User: The target is a bacterial peptidase and the binder is a nanobody, each numbered sequentially along its chain.

Target: MKIGDIVSRKKYHQDIIFEVIDIQENICYLRGIEYRLIADSEIDDLELVQEKRVIEDVHLPQEKCLKGSVLHLDGDPSYLKMCMKKYQEYGIRAYGYYFKEEEFASKITNLLKKHNPHLLVITGHDALKKNGHKRNSQDYLHSLDFVEAIKKAREYQPDKDALVIFAGACQSYYELLVASGANFASSPSRKNIHALDPVIITTQIASTNIKEYVDLEKVIEKTSFKQLGVGGIDTRGVARNLYPR

Starting binder: QVQLQESGGGLVQAGGSLRLSCAASGRLDDLGGVGWFRQAPGKEREFVAAVNMVDDSTYYADSVKGRFTISRDNAKNTVFLQMNSLKPEDTAVYYCAGSRNFQISLRPEDYDYWGKGTQVTVSS

A model of the two together, with the target as the first chain:
């Protein structure tokens, strides 16, 4: 077992594929390949994985329109790369930045001014700490970092139609993120989310015309844990039709 | 915090070649873009070349297209600038730069990490 090995955990029935990022004696530290989860495991509980699971792409209608742009802040550069590739495949203009989650609040206002995006993604890693209480904000690894970034973003643009915000990661404090100003957030039932779940949400909003509300149930249905992993409020699209057609 | 260090500069005759290296203390693969800039005496720092770390696409200033090649070696955590057919106009301090911005940029102000530079001198 070495750093960089692709593994799954036997205790959890090989549910998630990880990369080994550090080894300290008998404990491996793991980062989810597809899910935004950081974990640890004893070496004896790990199994090498030779084949990765494939999640099928979301297929979006192609229209002659000016799609919304995305500013994406991510606490994990590997997930950020995955997301940026998907924005390219979907034809969405996206501006991606890697910062540690605790840095987001200090960076976000300047980036919003620089890019003037229609959509903002605030994501990375999070988790409810072992023996933590889901109503205690201090029991989350990064939910409060996301809250502070949302608050800064809403000081800049309080209008939820002018700036659409997705916030959160695995097991994040959903209710607090929404209360702080997010239109969409993870995780109503404290589920893990896929690295691409924020992209699934934001690309559909970016491609929906400004005259329409997004069909939230259909958009959320396309995410990894559906309404258990992602929730939100009624949200308008941000795309504009290009004329003549 | 990423620290960048250039090497491979020096004196070369016109028409010659040099290969610059940019090594990093942190993972270059965690950056969105890595680029080369240069500054001749009395001039502004100007874009030379960049690689998009997301899709490996490469970008070049018009003045160097066809002569310079940017490449990377993730195993060595290094980005290279192969400079061929050098001209006296290529004389400058060359800087390696890295960005947390995962969209490529040709502007120096969009780069967060800078090396100290390496001198390239092309004699007539």
């Amino acid at each position: 077992m070495k750093i960089g090995d692709i593994v799954s955990r036997k205790k959890y029935h090989q549910d998630i594929i990880f990369e080994v990022i550090d080894i300290q004696e008998n404990i491996c530290y793991l980062r989810g390949i597809e899910y935004r989860l950081i974990a640890d495991s004893e070496i004896d509980d790990l199994e090498l994985v030779q084949e990765k699971r494939v999640i099928e792409d979301v297929h979006l209608p192609q229209e002659k329109c000016l799609k919304g742009s995305v500013l994406h802040l991510d606490g994990d550069p590997s997930y950020l790369k995955m997301c940026m590739k998907k924005y390219q495949e979907y034809g969405i203009r996206a501006y991606g930045y890697y910062f540690k989650e605790e840095e987001f609040a200090s960076k976000i206002t300047n980036l919003l001014k620089k890019h003037n995006p229609h959509l903002l993604v605030i994501t990375g890693h999070d988790a409810l700490k072992k023996n933590g209480h889901k109503r205690n904000s201090q029991d989350y690894l990064h939910s409060l970092d996301f809250v502070e970034a949302i608050k800064k973003a809403r000081e800049y643009q309080p209008d939820k139609d002018a700036l659409v915000i997705f916030a959160g990661a695995c097991q994040s404090y959903y209710e607090l993120l929404v209360a702080s100003g997010a239109n969409f957030a993870s995780s109503p039932s404290r589920k893990n989310i896929h690295a691409l779940d924020p992209v699934i949400i934001t690309t559909q909003i970016a491609s929906t015309n400004i005259k329409e509300y997004v069909d939230l149930e259909k958009v959320i249905e396309k995410t990894s844990f559906k309404q258990l992993g992602v929730g939100g409020i009624d949200t308008r699209g941000v795309a504009r039709n290009l004329y003549p057609r | 915090q990423v620290q960048l260090q250039e090497s491979g500069g020096g004196l070369v005759q016109a028409g010659g070649s040099l290969r610059l290296s940019c090594a990093a203390s942190g993972r270059l693969d965690d950056l969105g873009g890595v680029g080369w800039f240069r500054q001749a005496p009395g001039k502004e720092r100007e874009f030379v070349a960049a690689v998009n770390m997301v899709d490996d696409s490469t970008y070049y200033a018009d003045s160097v297209k066809g002569r310079f090649t940017i490449s990377r070696d993730n195993a060595k955590n290094t980005v290279f600038l192969q400079m061929n057919s050098l001209k006296p106009e290529d004389t400058a301090v060359y800087y390696c730069a890295g960005s947390r911005n995962f969209q490529i940029s040709l502007r120096p102000e969009d780069y967060d990490y800078w090396g100290k530079g390496t001198q390239v001198t092309v004699s007539s």

Model: All structures and binding outcomes here are computed, not measured.

User: Were the binder to carry Val54→Ala and Asp110→Phe, how would it be expected to fare against the starting design?

Model: Likely far worse. In the starting design, CDR2's Val54 rests against the target's helical Met84 and Lys85, and CDR3's Asp110 forms a salt bridge with target Lys114. The variant has no reliable pose. Alanine offers less nonpolar surface and phenylalanine has no charge, so either could be responsible. The starting design remains the incumbent, the best so far.

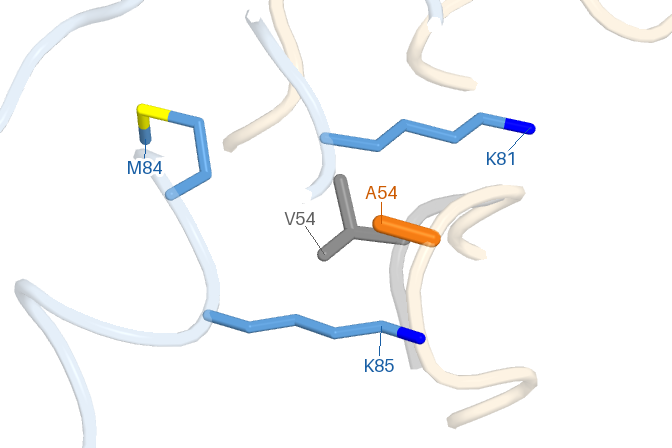
Val54→Ala near target Lys81, Met84 and Lys85, overlaid on the earlier pose, with the old side chain gray, the new one orange and target residues blue. Dashes in these pictures mark polar contacts in a single prediction; the discussion ignores those that don't recur across predictions.

User: Should Asn101→Leu bind worse than the incumbent in the predictions?

Model: No, it should bind better. Both side chains at this CDR3 position lie against Tyr97 on a target strand, and nonpolar leucine probably suits the aromatic ring better than an amide does. The gain comes even though binder Phe102 loses contact with target Met84. Leu101 is carried forward.

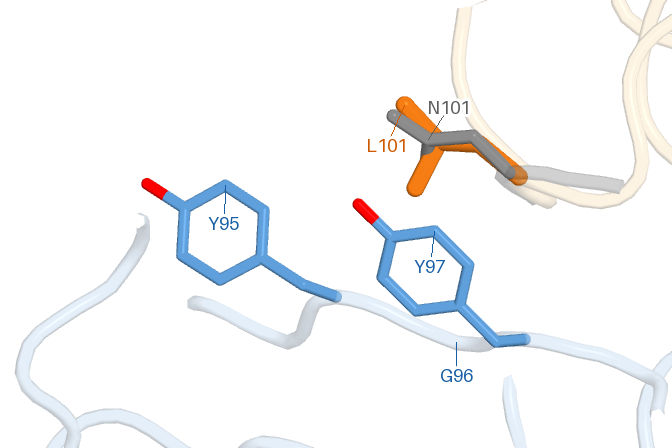
Asn101→Leu beside target Tyr95, Gly96 and Tyr97.

User: Is Asp29→Gly with Phe102→Ile predicted to improve binding, or is it a liability?

Model: It's a large predicted liability, with no dependable pose. CDR1's Asp29 normally pairs with target Lys81. Phe102 nestles among target Pro77, Leu80, Lys81 and Tyr98 while hydrogen-bonding backbone to backbone with Gly96. Glycine drops the charge and isoleucine may fill that space poorly, but their effects can't be separated.

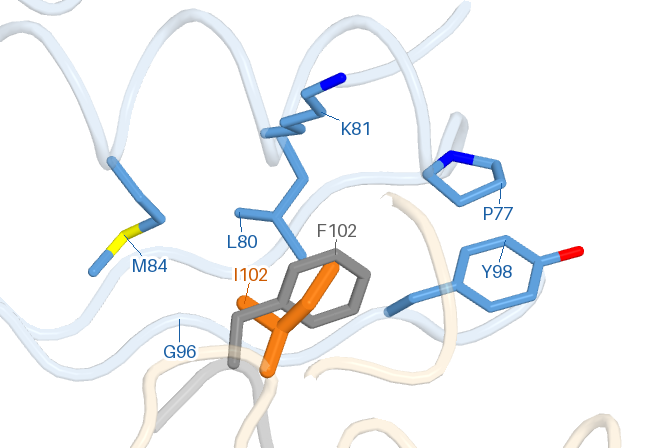
Phe102→Ile among target Pro77, Leu80, Lys81, Met84, Gly96 and Tyr98.

User: Does Asp29→Ser with Arg100→Glu show enhanced predicted affinity?

Model: No, it is greatly diminished, and the binder cannot be placed with confidence. The incumbent's Arg100, in CDR3, makes a backbone hydrogen bond with target Tyr98, touches Phe99 and forms a salt bridge with Glu103. Glutamate could repel that acid, while serine gives up Asp29's charge pairing with target Lys81.

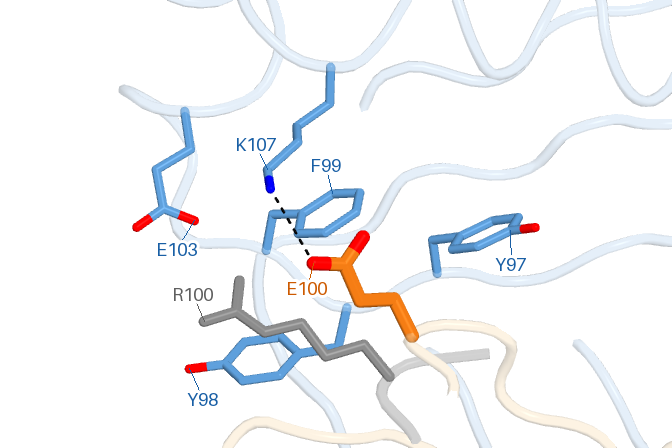
Arg100→Glu near target Tyr97, Tyr98, Phe99, Glu103 and Lys107.

User: Any predicted binding penalty from Asp30→Asn with Asp110→Glu?

Model: Yes, a penalty. In CDR1, Asn30 keeps the aspartate's contact with target Pro77 and adds Tyr98, while Glu110 preserves the salt bridge to target Lys114. The contacts don't explain the drop.

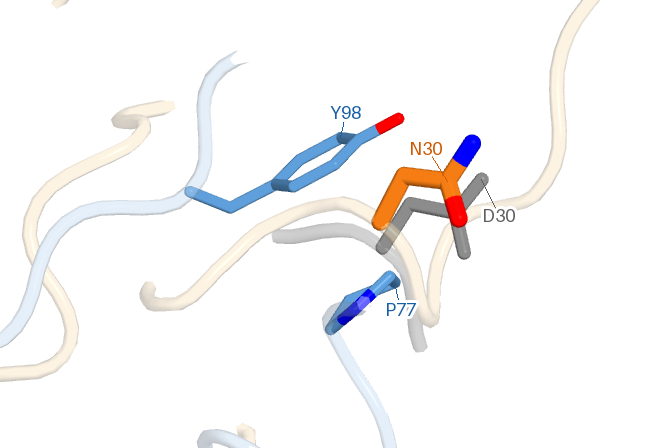
Asp30→Asn beside target Pro77 and Tyr98.

User: How would Met53→Ile with Leu101→Ile be expected to fare?

Model: Likely far worse than the incumbent, with no trustworthy pose. CDR2's Met53 only grazes target Lys81, whereas Leu101 lies against Tyr97. Isoleucine branches right next to the backbone, which could make for an awkward fit at either position.

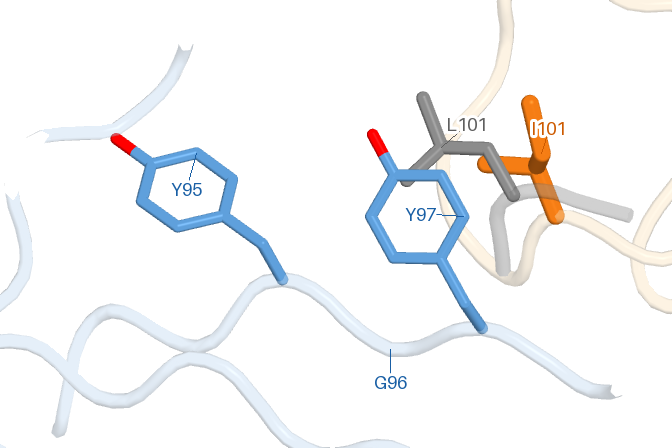
Leu101→Ile beside target Tyr95, Gly96 and Tyr97.

User: Should Leu101→Phe with Gln103→Arg be predicted to bind worse?

Model: Yes, far worse. These CDR3 residues sit along the same target strand, Leu101 on Tyr97 and Gln103 on Tyr95. With both enlarged and a positive charge added, no convincing pose emerges. Crowding is possible, but the pair doesn't show whether a ring at 101 is itself harmful.

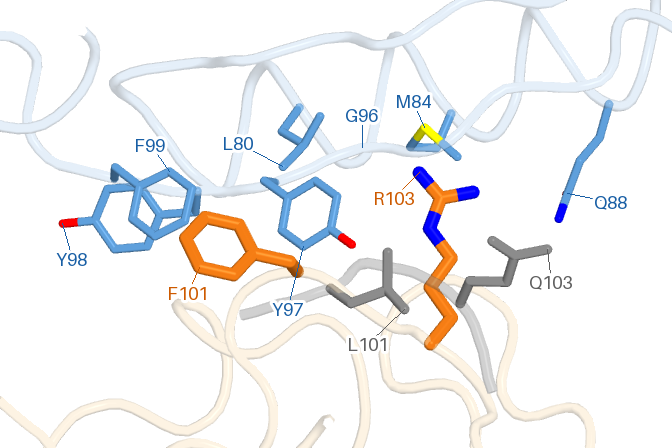
Leu101→Phe and Gln103→Arg overlaid on the earlier pose, with target Leu80, Met84, Gln88 and Gly96 through Phe99.

User: Is Asp110→Tyr alone expected to help, or is it a liability?

Model: It's a severe predicted liability, leaving the binder without a reliable pose. Tyrosine cannot reproduce the aspartate's salt bridge with target Lys114. Phenylalanine here also accompanied a lost pose, while glutamate kept one, so this spot probably calls for an acid.

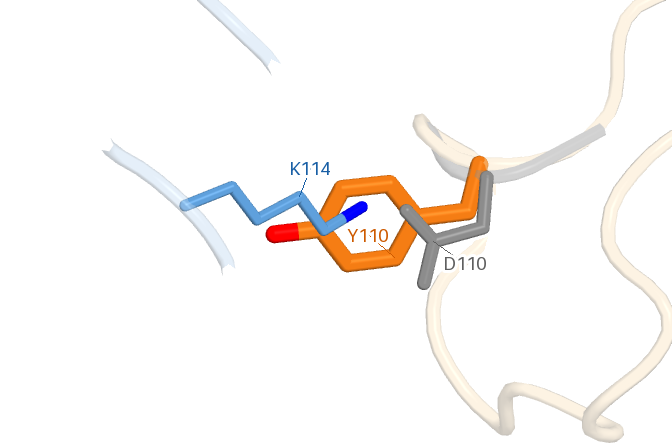
Asp110→Tyr near target Lys114, overlaid on the earlier pose.

User: Does Asp30→Leu with Leu101→Ile enhance computed affinity?

Model: No, it is sharply diminished. The incumbent's Asp30 touches target Pro77 and its Leu101 touches Tyr97, but the variant's placement is too uncertain to read. Both designs with Ile101 lose their pose, which casts suspicion on it without isolating it.

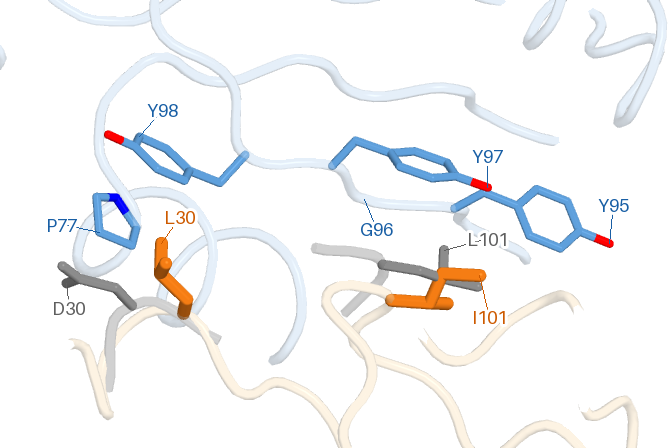
Leu101→Ile and Asp30→Leu with target Pro77 and Tyr95 through Tyr98.

User: Any modelled penalty from Asp30→Phe with Gln103→Leu?

Model: Yes, a large one. Phe30 extends from target Pro77 to Tyr98, and Leu103 stays on Tyr95. However, binder Arg100 loses its backbone hydrogen bond with Tyr98, and Phe102 trades Pro77 for Met84. The new bulk may be nudging CDR3 out of position along the strand.

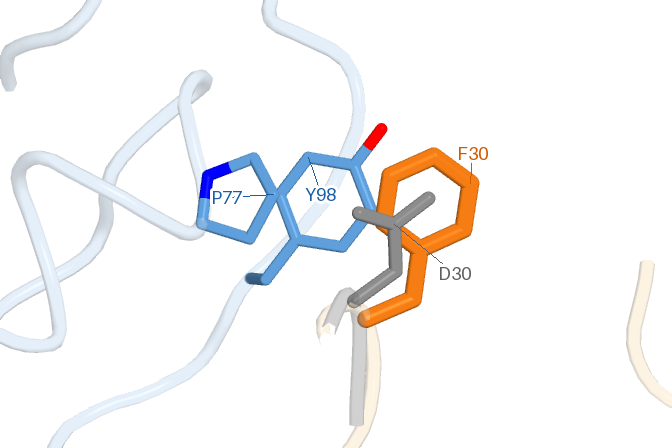
Asp30→Phe beside target Pro77 and Tyr98.

User: Were the binder to carry Asp29→Thr and Asp55→Glu, what would the prediction be?

Model: Likely far worse than the incumbent. Thr29 makes a backbone hydrogen bond to target Lys81 but has no salt bridge. In CDR2, Glu55 hydrogen-bonds to target Gln88, which Asp55 only brushes. That gain may not make up for the lost charge pair, though neither replacement appears alone.

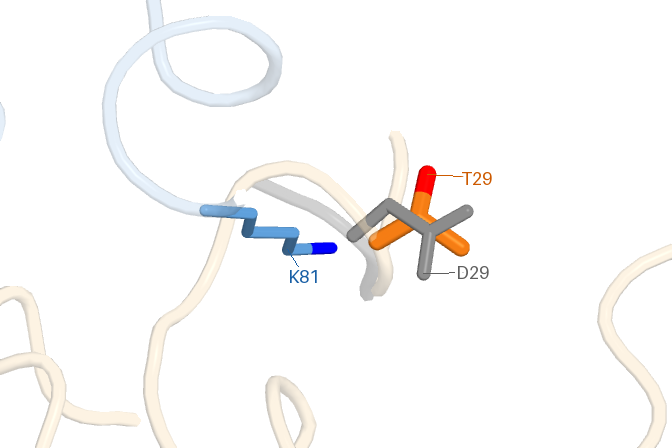
Asp29→Thr beside target Lys81.

User: Should Val54→Ile with Leu101→Arg bind worse in the models?

Model: Yes, far worse, with no credible pose. Val54 fits against target Lys81, Met84 and Lys85, where an extra carbon might crowd the helix. Arginine brings a long, charged side chain to the spot where leucine meets target Tyr97. Either could be the cause.

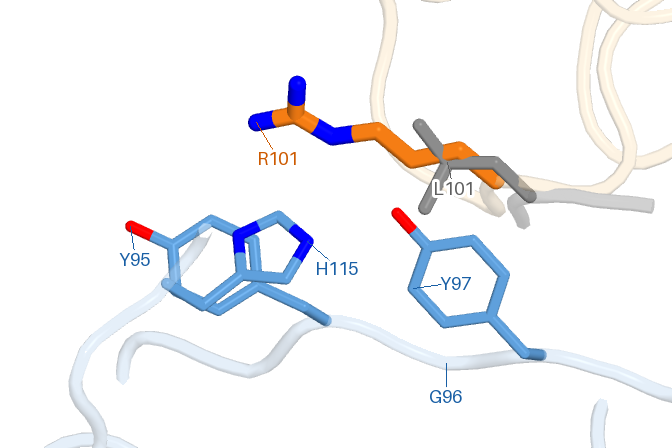
Leu101→Arg near target Tyr95, Gly96, Tyr97 and His115.

User: Is Gly33→Ala with Leu101→Tyr a predicted improvement or a liability?

Model: It greatly improves predicted binding. Where leucine meets only target Tyr97, Tyr101 reaches Tyr95, Tyr97 and His115, while binder Gln103 stops resting on Tyr95. Position 33, in CDR1, has no lasting target contact with either residue. The broader aromatic contact is a plausible explanation, but alanine could help indirectly by stiffening its loop. The earlier Phe101 design lacked the hydroxyl and also carried Arg103, so it is no clean comparison. Both replacements enter the incumbent.

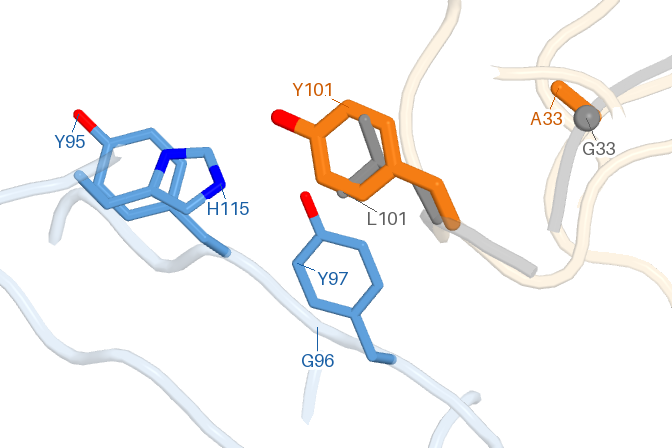
Leu101→Tyr and Gly33→Ala with target Tyr95, Gly96, Tyr97 and His115.

User: Does Arg100→Asn with Gln103→Gly show enhanced predicted affinity over that incumbent?

Model: Yes, enhanced. Asn100 keeps the backbone hydrogen bond and packing with target Tyr98, but gives up Phe99 and the salt bridge to Glu103. Gly103 loses the glutamine's hydrogen bond to the backbone of target Ala94. These losses don't explain a gain, though smaller residues might let the loop settle more easily. Both are carried forward.

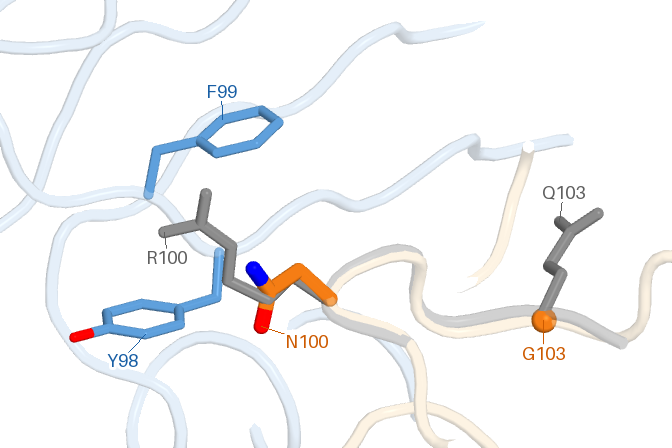
Arg100→Asn and Gln103→Gly with target Tyr98 and Phe99, the old binder overlaid on the new pose.

User: Any expected penalty from Tyr101→Ile?

Model: Yes, a heavy one. The incumbent's tyrosine spans target Tyr95 and Tyr97, and this replacement alone leaves no reliable pose. Since leucine works here in an earlier design, isoleucine's shape is a likelier problem than its nonpolar character.

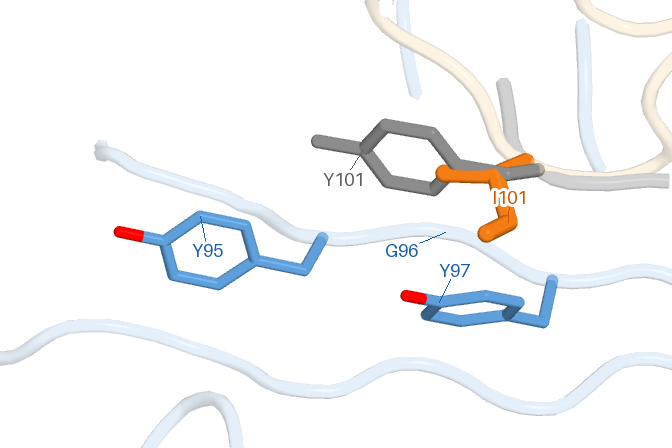
Tyr101→Ile near target Tyr95, Gly96 and Tyr97, overlaid on the earlier pose.

User: How would Asp30→Leu by itself be expected to fare?

Model: Likely on par with the incumbent, which stays. Leu30 keeps target Pro77 and adds Ser78, and binder Phe102 regains Met84, but Asp29 loses its salt bridge to Lys81. The gains and the loss may cancel. This also points toward Ile101 as the trouble in their earlier pairing.

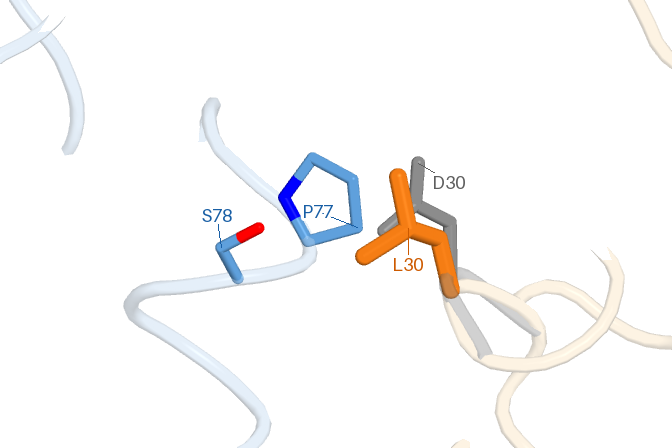
Asp30→Leu beside target Pro77 and Ser78, the old binder overlaid on the new pose.

User: Should Asp30→Ser be predicted to bind worse?

Model: Yes, worse than the incumbent. Serine still touches target Pro77, but binder Asp29 again loses its salt bridge to Lys81, this time with no new contacts to compensate. Asp30 may help position its neighbor.

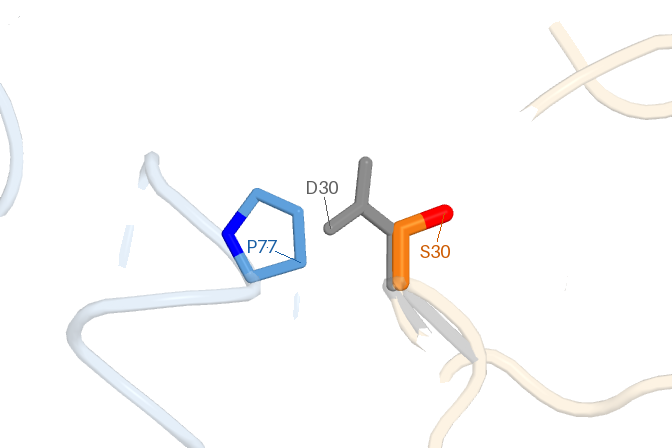
Asp30→Ser beside target Pro77.

User: Which design comes out best, and what does this target want from a binder?

Model: The best carries Gly33→Ala, Arg100→Asn, Asn101→Tyr and Gln103→Gly. It is predicted to bind far better than the starting design, with a confidently modelled interface.

Final binder: QVQLQESGGGLVQAGGSLRLSCAASGRLDDLGAVGWFRQAPGKEREFVAAVNMVDDSTYYADSVKGRFTISRDNAKNTVFLQMNSLKPEDTAVYYCAGSNYFGISLRPEDYDYWGKGTQVTVSS

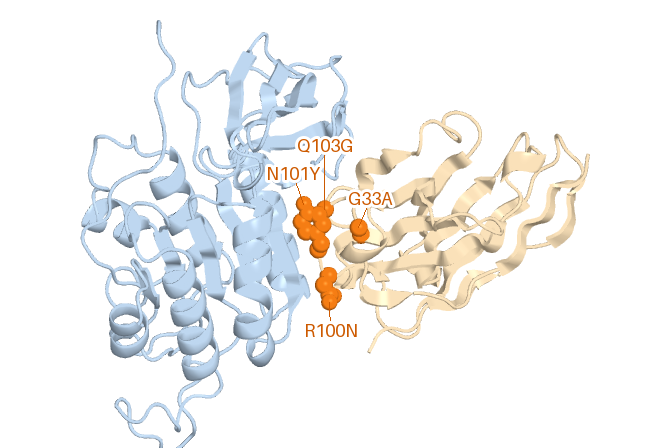
The whole final complex, with the target pale blue, the binder pale orange and side chains that differ from the start as orange spheres.

The predictions favor a CDR3 that runs along the target's tyrosine-rich strand, with backbone hydrogen bonds from binder position 100 to Tyr98 and from 102 to Gly96. Tyr101 covers target Tyr95 and Tyr97, and Phe102 fits against the helix at Pro77, Leu80 and Lys81. Positions 100 and 103 do well as asparagine and glycine together, so the salt bridge to target Glu103 appears dispensable.

Around that core, they favor acids facing the target's lysines: Asp29 for Lys81 and Asp110 for Lys114. Position 30, on target Pro77, does best as aspartate or leucine. In CDR2, the favored design keeps Val54 against target Met84 and Lys85, with Met53's backbone hydrogen-bonded to Lys81 and Asp55 to Gln88.

The clearest things to avoid are isoleucine at 101, tyrosine at 110 and serine at 30, each unfavorable alone. Removing the acid at 29, putting one at 100, resizing Val54 or replacing Phe102 also looks risky, though that evidence comes only from paired replacements.